The starting design is a nanobody (VHH) with no reliably modelled position on its target, the archaeal large ribosomal subunit protein eL31. Nothing here comes from an assay: structures and effects on binding alike are computed.

Target: MADDELQLERIYTIPLRKLYRVPRTRRAPVAMRIVEDFLVRHMKPERDGVAVRTAAEARKGKSEERALFIDPPVNEAIWARGIEKPPSRIRVRALKFEDGSVVVHLAE

Starting binder: QLQLVESGGGLVQAGGSMRLSCAASGTIFVYEMGWHRQAPGKQRELVAKIRYLRAKYDDSVKGRFTISRDNTKNTVYLQMNSLKVEDTAVYYCAARDLSSKEWAYWGQGTQVTVSS

Predicted structure:
Amino acid sequence: MADDELQLERIYTIPLRKLYRVPRTRRAPVAMRIVEDFLVRHMKPERDGVAVRTAAEARKGKSEERALFIDPPVNEAIWARGIEKPPSRIRVRALKFEDGSVVVHLAE
Amino acid sequence: QLQLVESGGGLVQAGGSMRLSCAASGTIFVYEMGWHRQAPGKQRELVAKIRYLRAKYDDSVKGRFTISRDNTKNTVYLQMNSLKVEDTAVYYCAARDLSSKEWAYWGQGTQVTVSS
Repeated sequence: MADDELQLERIYTIPLRKLYRVPRTRRAPVAMRIVEDFLVRHMKPERDGVAVRTAAEARKGKSEERALFIDPPVNEAIWARGIEKPPSRIRVRALKFEDGSVVVHLAE
Repeated sequence: QLQLVESGGGLVQAGGSMRLSCAASGTIFVYEMGWHRQAPGKQRELVAKIRYLRAKYDDSVKGRFTISRDNTKNTVYLQMNSLKVEDTAVYYCAARDLSSKEWAYWGQGTQVTVSS
């Protein structure tokens, strides 16, 4: 069970300004993808000892098997004002464990 | 502080099943929850833990024990199947912040005795 202890903790402020290039009806879903891509790039989550390369790979499998787990309040913050009006940035706390999994909480 | 109270222990025959419960005084969703056990003359050992939907088990109990939680009742469970005499121990519920390596909150323990 030793391969499941906390190894890394980081707080990020993830800019979402790229959304100005995105159609209004796509902004909240694309914002979630930007957050996921950022976390894959910076935290390098792993599944079965192998680093995932994309957000899509990080989401594969059952919830308990995923390499990246984003706490629901993050999604709620992005969608709070509707699909067209995600925030311009979002602050998150990311925790990486020895098994390579990453858990992400909303930071104030 | 978070208070934990275990229940459900007792005497059971080898091959039998038992379910332990751990009632918490507050929300447990934000914690990693774990079950530890201590057999006579041995050091306390972690047997199962759970954070969000991810559960992990010691090799000695994999396939026989299942940890689960009910966040609406602030309760953690340990379902123990195919019990062996070597599973005899005092079982403790514990909690830690996800950013901590230390188990900060502990219950009083519940005795599980497996007779052959």

Numbering runs sequentially along each chain, with no antibody scheme. Each design edits the reference, meaning the best binder so far, and is compared with it.

## Design 1: Y52I

Binder Tyr52, in CDR2, has no dependable contacts. Does Y52I improve binding?

Prediction: Yes, binding goes up, and this becomes the reference. The binder settles into place with Ile52 against target Asp71 and Val103. A smaller, nonpolar side chain probably fits this surface better.

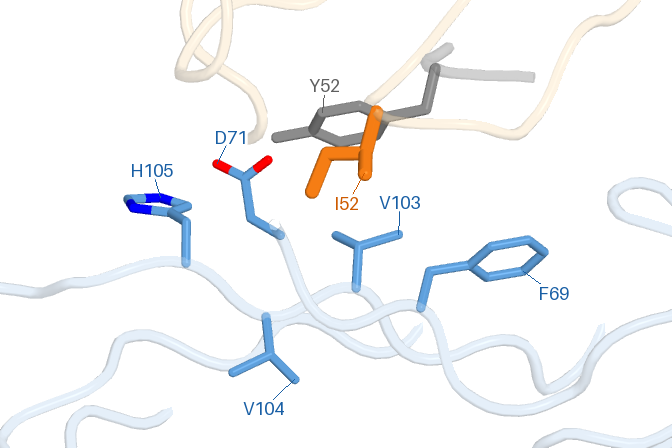
Y52I beside target Asp71 and Val103, with the old side chain gray, the new one orange and target residues blue. Only one of the repeated predictions is pictured each time, with dashes for its possible hydrogen bonds; the text follows the consensus of the predictions, so the two can differ.

## Design 2: V30A/Y57F

Binder Val30 (CDR1) rests on target His105, and binder Tyr57 (CDR2) grazes target Met1. Will V30A/Y57F engage the target more strongly?

Prediction: No, less strongly. The binder's placement becomes uncertain. Alanine may be too short to cover the histidine, though either edit could be responsible.

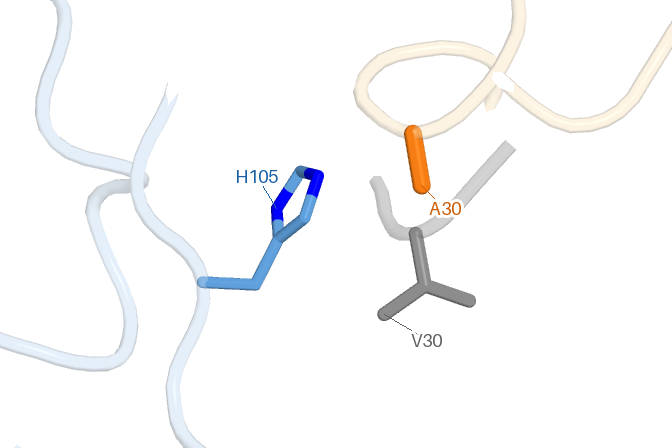
V30A beside target His105.

## Design 3: F29T/E32F

In CDR1, Phe29 brushes target Asp71, while Glu32 sits near the likewise negative target Asp4. If built, would F29T/E32F beat the reference?

Prediction: Most likely, yes, and both edits carry forward. Binder Phe32 packs against target Asp4 and Phe97, while binder Thr29 lightly touches target Asp71 and His105. Binder Lys49 and Arg51 gain salt bridges to target Glu5 and Asp99, respectively, though some CDR2 packing goes. Replacing charge repulsion with aromatic contact plausibly helps, but neither edit is tested alone.

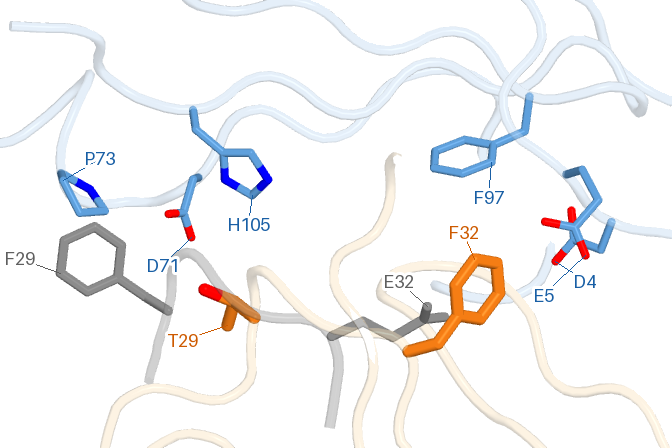
F29T/E32F with target Asp4, Asp71, Phe97 and His105.

## Design 4: F32L/D58G

Binder Phe32 lies against target Asp4 and Phe97, and Asp58 in CDR2 just reaches target Met1. Is binding lower or higher after F32L/D58G?

Prediction: Much lower. No dependable placement remains. Losing the aromatic ring, or loosening the backbone with glycine, could explain it.

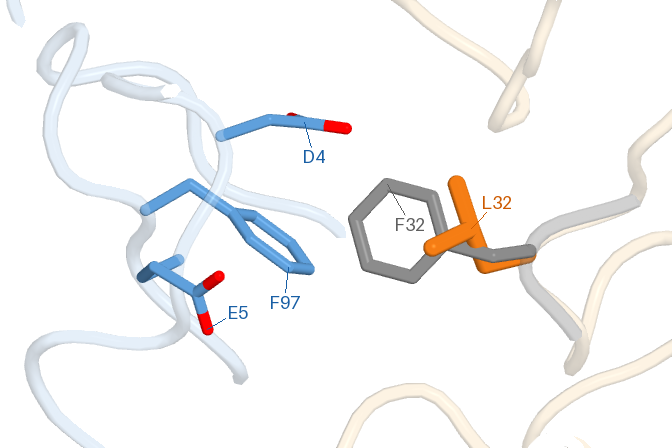
F32L beside target Asp4 and Phe97.

## Design 5: R51N/L98Y

Arg51 in CDR2 forms salt bridges with target Asp4 and Asp99, and also contacts the target's Phe97 and Ser101. Leu98 in CDR3 covers target Leu95 and Phe97. Does R51N/L98Y bind better?

Prediction: No, it binds worse. Binder Tyr98 keeps both partners, but Asn51 only skims target Asp4 and Phe97. The lost positive charge is the likelier cause, even though binder Lys49 now pairs with target Asp4.

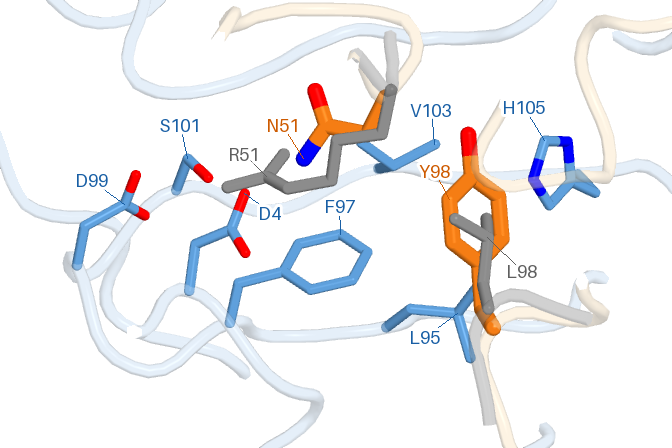
R51N/L98Y with target Asp4, Leu95, Phe97 and Asp99.

## Design 6: R54S/S99I

Arg54 in CDR2 hydrogen-bonds to the target backbone at Glu64 and Arg66 and pairs with target Asp99. Ser99 in CDR3 brushes target Leu6, Glu9 and Arg93. Will R54S/S99I hold the target more strongly?

Prediction: No, far less strongly. The binder has no settled position. Serine probably cannot replace arginine's reach and charge, though the isoleucine may also hurt.

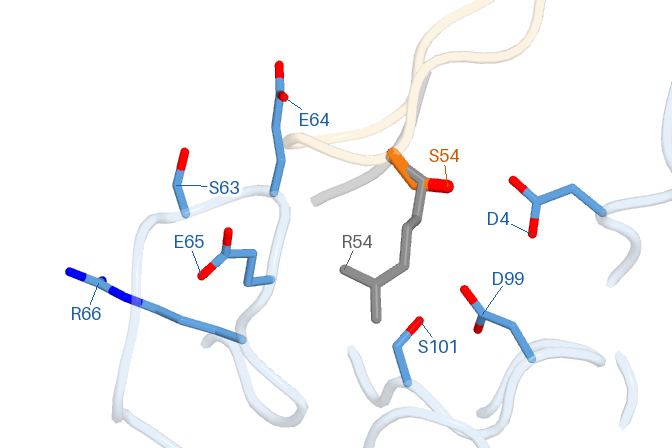
R54S laid onto the reference's pose, near target Glu64, Arg66 and Asp99.

## Design 7: T29S/R96E

Binder Thr29 grazes target Asp71 and His105, and Arg96 in CDR3 forms a salt bridge with target Glu5. Would T29S/R96E outdo the reference?

Prediction: Probably not; it would fall far short. Its placement is uncertain. Charge reversal next to the target's glutamate is a plausible cause, although the edits are not separated.

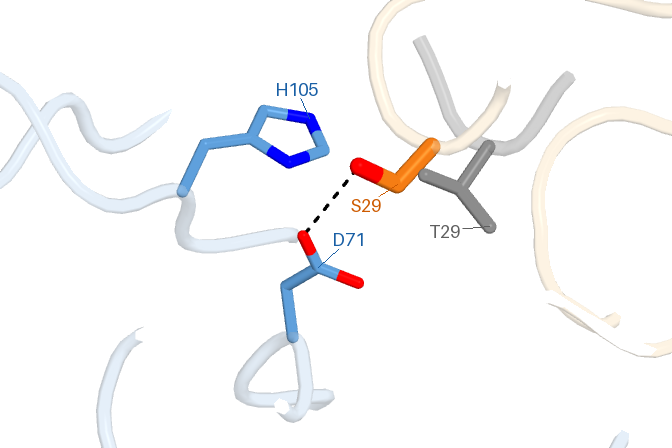
T29S beside target Asp71 and His105.

## Design 8: I52D/S99I

Binder Ile52 sits on target Phe69 and Val103, while binder Ser99 skims target Leu6, Glu9 and Arg93. Does I52D/S99I lower or raise binding?

Prediction: It lowers it greatly. Binder Asp52 hardly reaches either partner, while Ile99 packs against target Leu6. Binder Leu53 also leaves target Phe69. A charge probably suits this nonpolar patch poorly, but both edits may contribute.

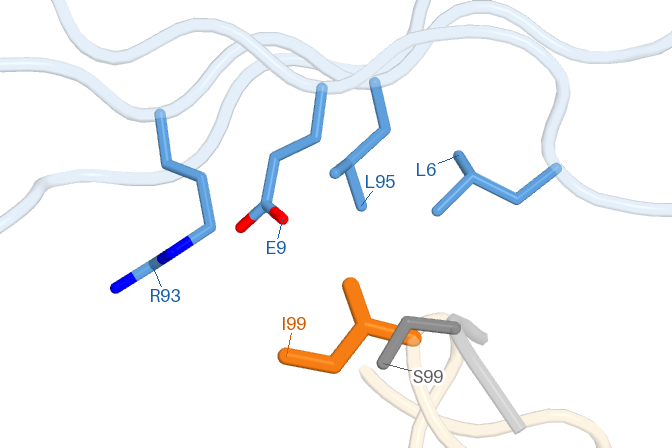
S99I beside target Leu6, Glu9 and Arg93.

## Design 9: V30L/I52P

Binder Val30 contacts target His105, and binder Ile52 contacts target Phe69 and Val103. Does V30L/I52P improve binding?

Prediction: Yes, by a large margin, and this becomes the reference. Both positions keep their partners. Binder Thr29 gains packing on target Phe69, and binder Leu53 on target Arg66 and Leu68, although the salt bridges from binder Lys49 and Asp97 go. Proline may hold CDR2 in a favorable shape, and the longer leucine may seat CDR1 better; their shares are unknown.

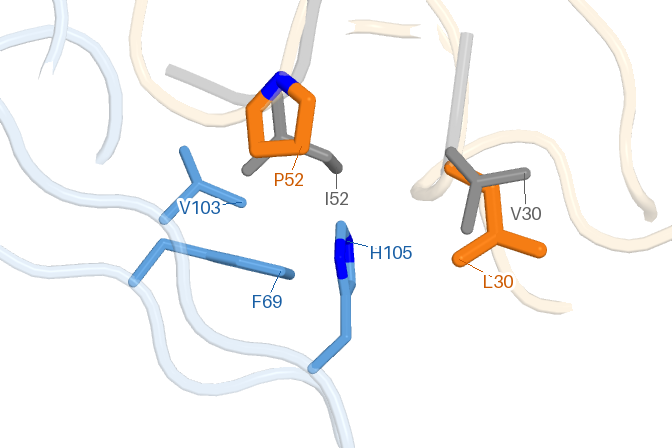
V30L/I52P with target Phe69, Val103 and His105.

## Design 10: F32W

Binder Phe32 rests against target Asp4 and Phe97. Will F32W engage the target more strongly?

Prediction: No, about as strongly, so the reference stands. The tryptophan keeps contact with target Asp4 but not Phe97. A larger ring seems tolerated without adding anything.

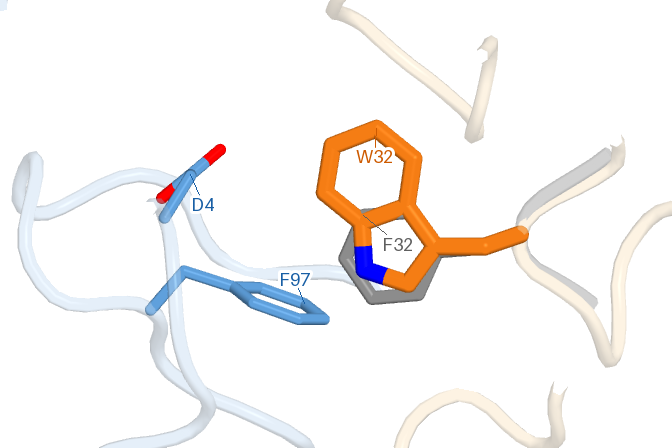
F32W beside target Asp4 and Phe97.

## Design 11: L53Y/R54K

In CDR2, Leu53 packs against target Arg66, Leu68 and Phe69, while Arg54 bonds to target Asp99 and the backbone of Glu64 and Arg66. If built, would L53Y/R54K beat the reference?

Prediction: Probably not; it would fall short. The tyrosine meets target Phe69, Val103 and Asp71. The lysine keeps target Glu64 and Asp99 but loses Arg66. Binder Thr29 loses hydrogen bonds to target Asp71 and His105, which may outweigh the new contacts.

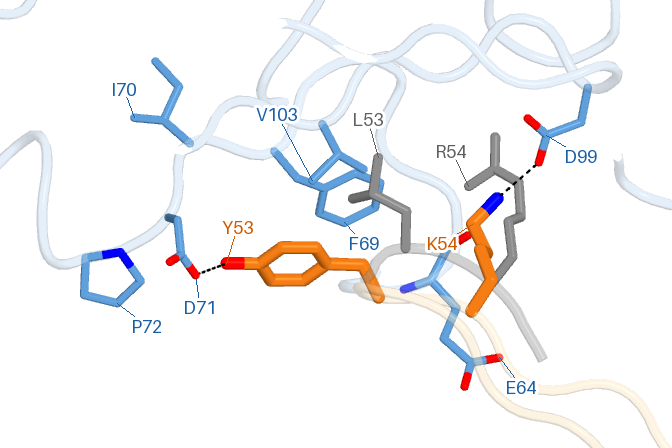
L53Y/R54K with target Glu64, Phe69, Asp71 and Asp99.

## Design 12: L53E

Binder Leu53 lies across target Arg66, Leu68 and Phe69. Is binding lower or higher after L53E?

Prediction: Lower. The glutamate touches target Ser63 and Phe69 and forms no salt bridge with target Arg66. It appears to give up nonpolar packing without compensation.

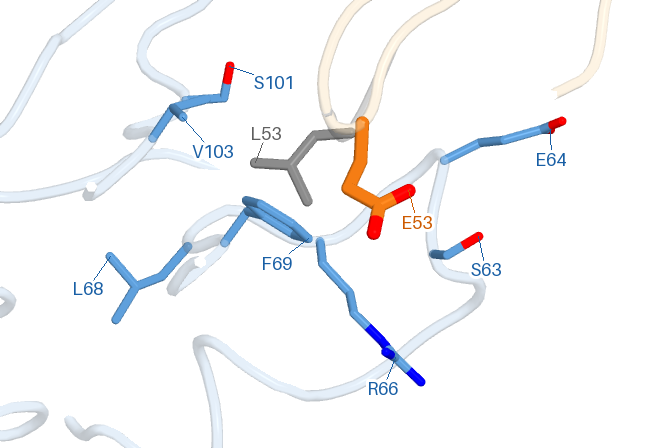
L53E beside target Ser63, Arg66 and Phe69.

## Design 13: L53V

Valine shortens binder Leu53, which reaches target Arg66, Leu68 and Phe69. Does L53V bind better?

Prediction: No, far worse. The valine meets target Ser63 and Phe69, and binder Arg54 loses its hydrogen bond to the target's Arg66 backbone. Length and shape seem to matter as well as nonpolar character.

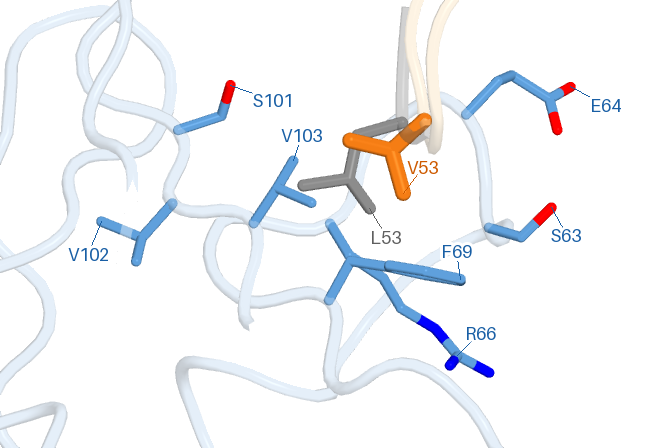
L53V beside target Ser63, Arg66 and Phe69.

## Design 14: L53Y

This time tyrosine alone replaces binder Leu53, beside target Arg66, Leu68 and Phe69. Will L53Y hold the target more strongly?

Prediction: No, less strongly. The ring lies on target Phe69 and Val103, and its hydroxyl bonds to target Asp71. Binder Thr29 again loses its hydrogen bonds, suggesting that tyrosine competes with it for this spot.

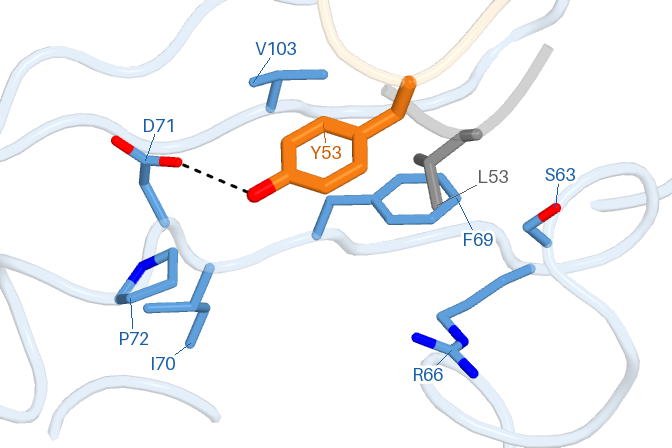
L53Y beside target Phe69, Asp71 and Val103.

## Design 15: R51N/L53T

Binder Arg51 pairs with target Asp4 and Asp99, and binder Leu53 covers target Arg66, Leu68 and Phe69. Would R51N/L53T outdo the reference?

Prediction: Probably not; it would fall far short. The asparagine only brushes target Phe97. The threonine touches target Phe69 and hydrogen-bonds to target Ser101 and, backbone to backbone, Glu65. These bonds apparently cannot offset the lost salt bridges and packing.

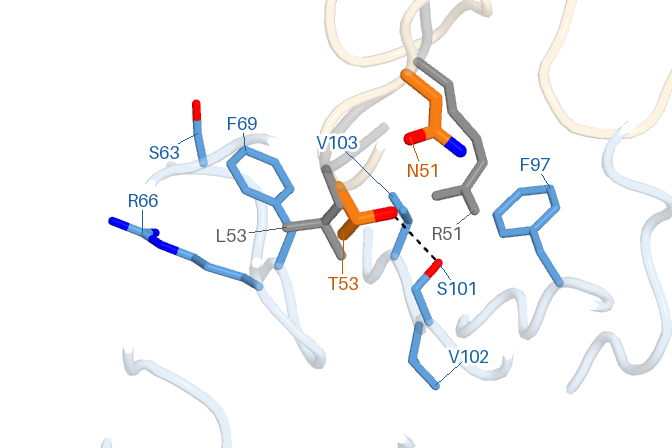
R51N/L53T with target Phe69, Phe97 and Ser101.

## Design 16: R51N/L53F

The same binder residues change: Arg51, at the target's aspartates, and Leu53, by target Phe69. Is binding lower or higher after R51N/L53F?

Prediction: Much lower. The phenylalanine packs broadly, including on target Arg66, Phe69 and Val103, but the asparagine makes no lasting contact. Wider packing seems unable to make up for the missing arginine, though the ring may carry its own cost.

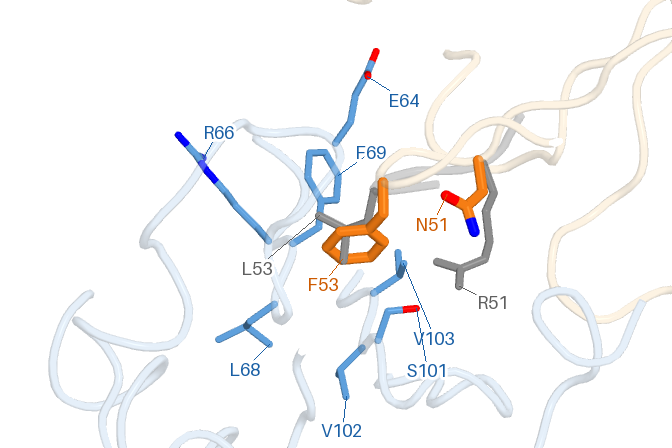
R51N/L53F with target Arg66, Phe69 and Val103.

## Design 17: P52Q

Binder Pro52 sits on target Phe69 and Val103. Does P52Q improve binding?

Prediction: No, it binds far worse. The glutamine touches target Glu64 and Val103. Binder Thr29 loses target Phe69 and its backbone hydrogen bond with target His105, and binder Leu53 loses target Arg66. This suggests that proline helps position the residues around it.

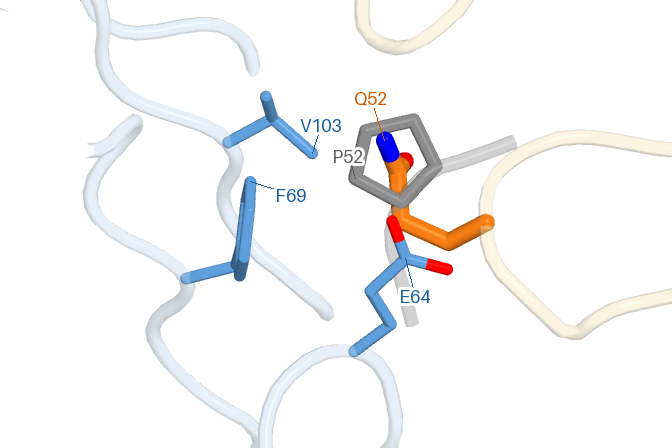
P52Q beside target Glu64, Phe69 and Val103.

## Design 18: S99H

Binder Ser99 hydrogen-bonds to target Arg93. Will S99H engage the target more strongly?

Prediction: No, far less strongly. The histidine instead packs against target Leu6 and bonds to target Glu9, while binder Thr29 loses its hold on target Phe69, Asp71 and His105. The added bulk may shift the whole binder.

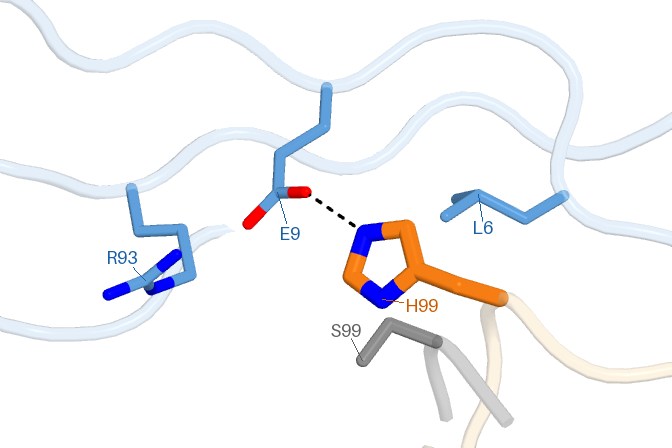
S99H beside target Leu6, Glu9 and Arg93.

## What does this target want from a binder?

Design 9 ranks highest, differing from the start by F29T/V30L/E32F/Y52P. It is predicted to bind far better, with a confidently modelled interface.

Final binder: QLQLVESGGGLVQAGGSMRLSCAASGTITLYFMGWHRQAPGKQRELVAKIRPLRAKYDDSVKGRFTISRDNTKNTVYLQMNSLKVEDTAVYYCAARDLSSKEWAYWGQGTQVTVSS

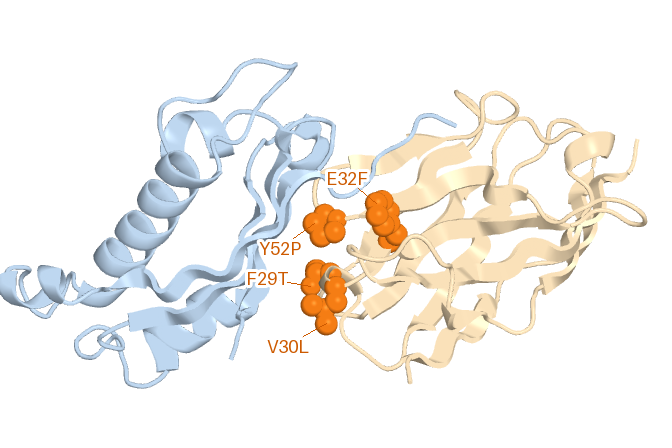
The final complex, with the target pale blue, the binder pale orange and side chains that differ from the start as orange spheres.

The predictions favor closely fitted nonpolar residues on the target strands carrying Leu68, Phe69 and Val103: proline at binder position 52 and leucine at 53. Nearby, binder Thr29 hydrogen-bonds to target Asp71 and His105, and binder Leu30 covers that histidine. An aromatic ring at binder position 32 suits the region around target Asp4 and Phe97, and binder Leu98 also rests on that phenylalanine.

They also favor positive charge facing the target's acidic loop residues Asp4, Glu5 and Asp99. Binder Arg51, Arg54 and Arg96 supply it, although each is only ever changed alongside another edit. Binder position 99 does best as a small, polar serine beside target Arg93.

The predictions argue against removing those arginines, placing acidic binder residues at 32, 52, 53 or 96, shortening or enlarging Leu53, and adding bulk at 99. A new contact is expected to help little if it displaces those the neighboring residues already make.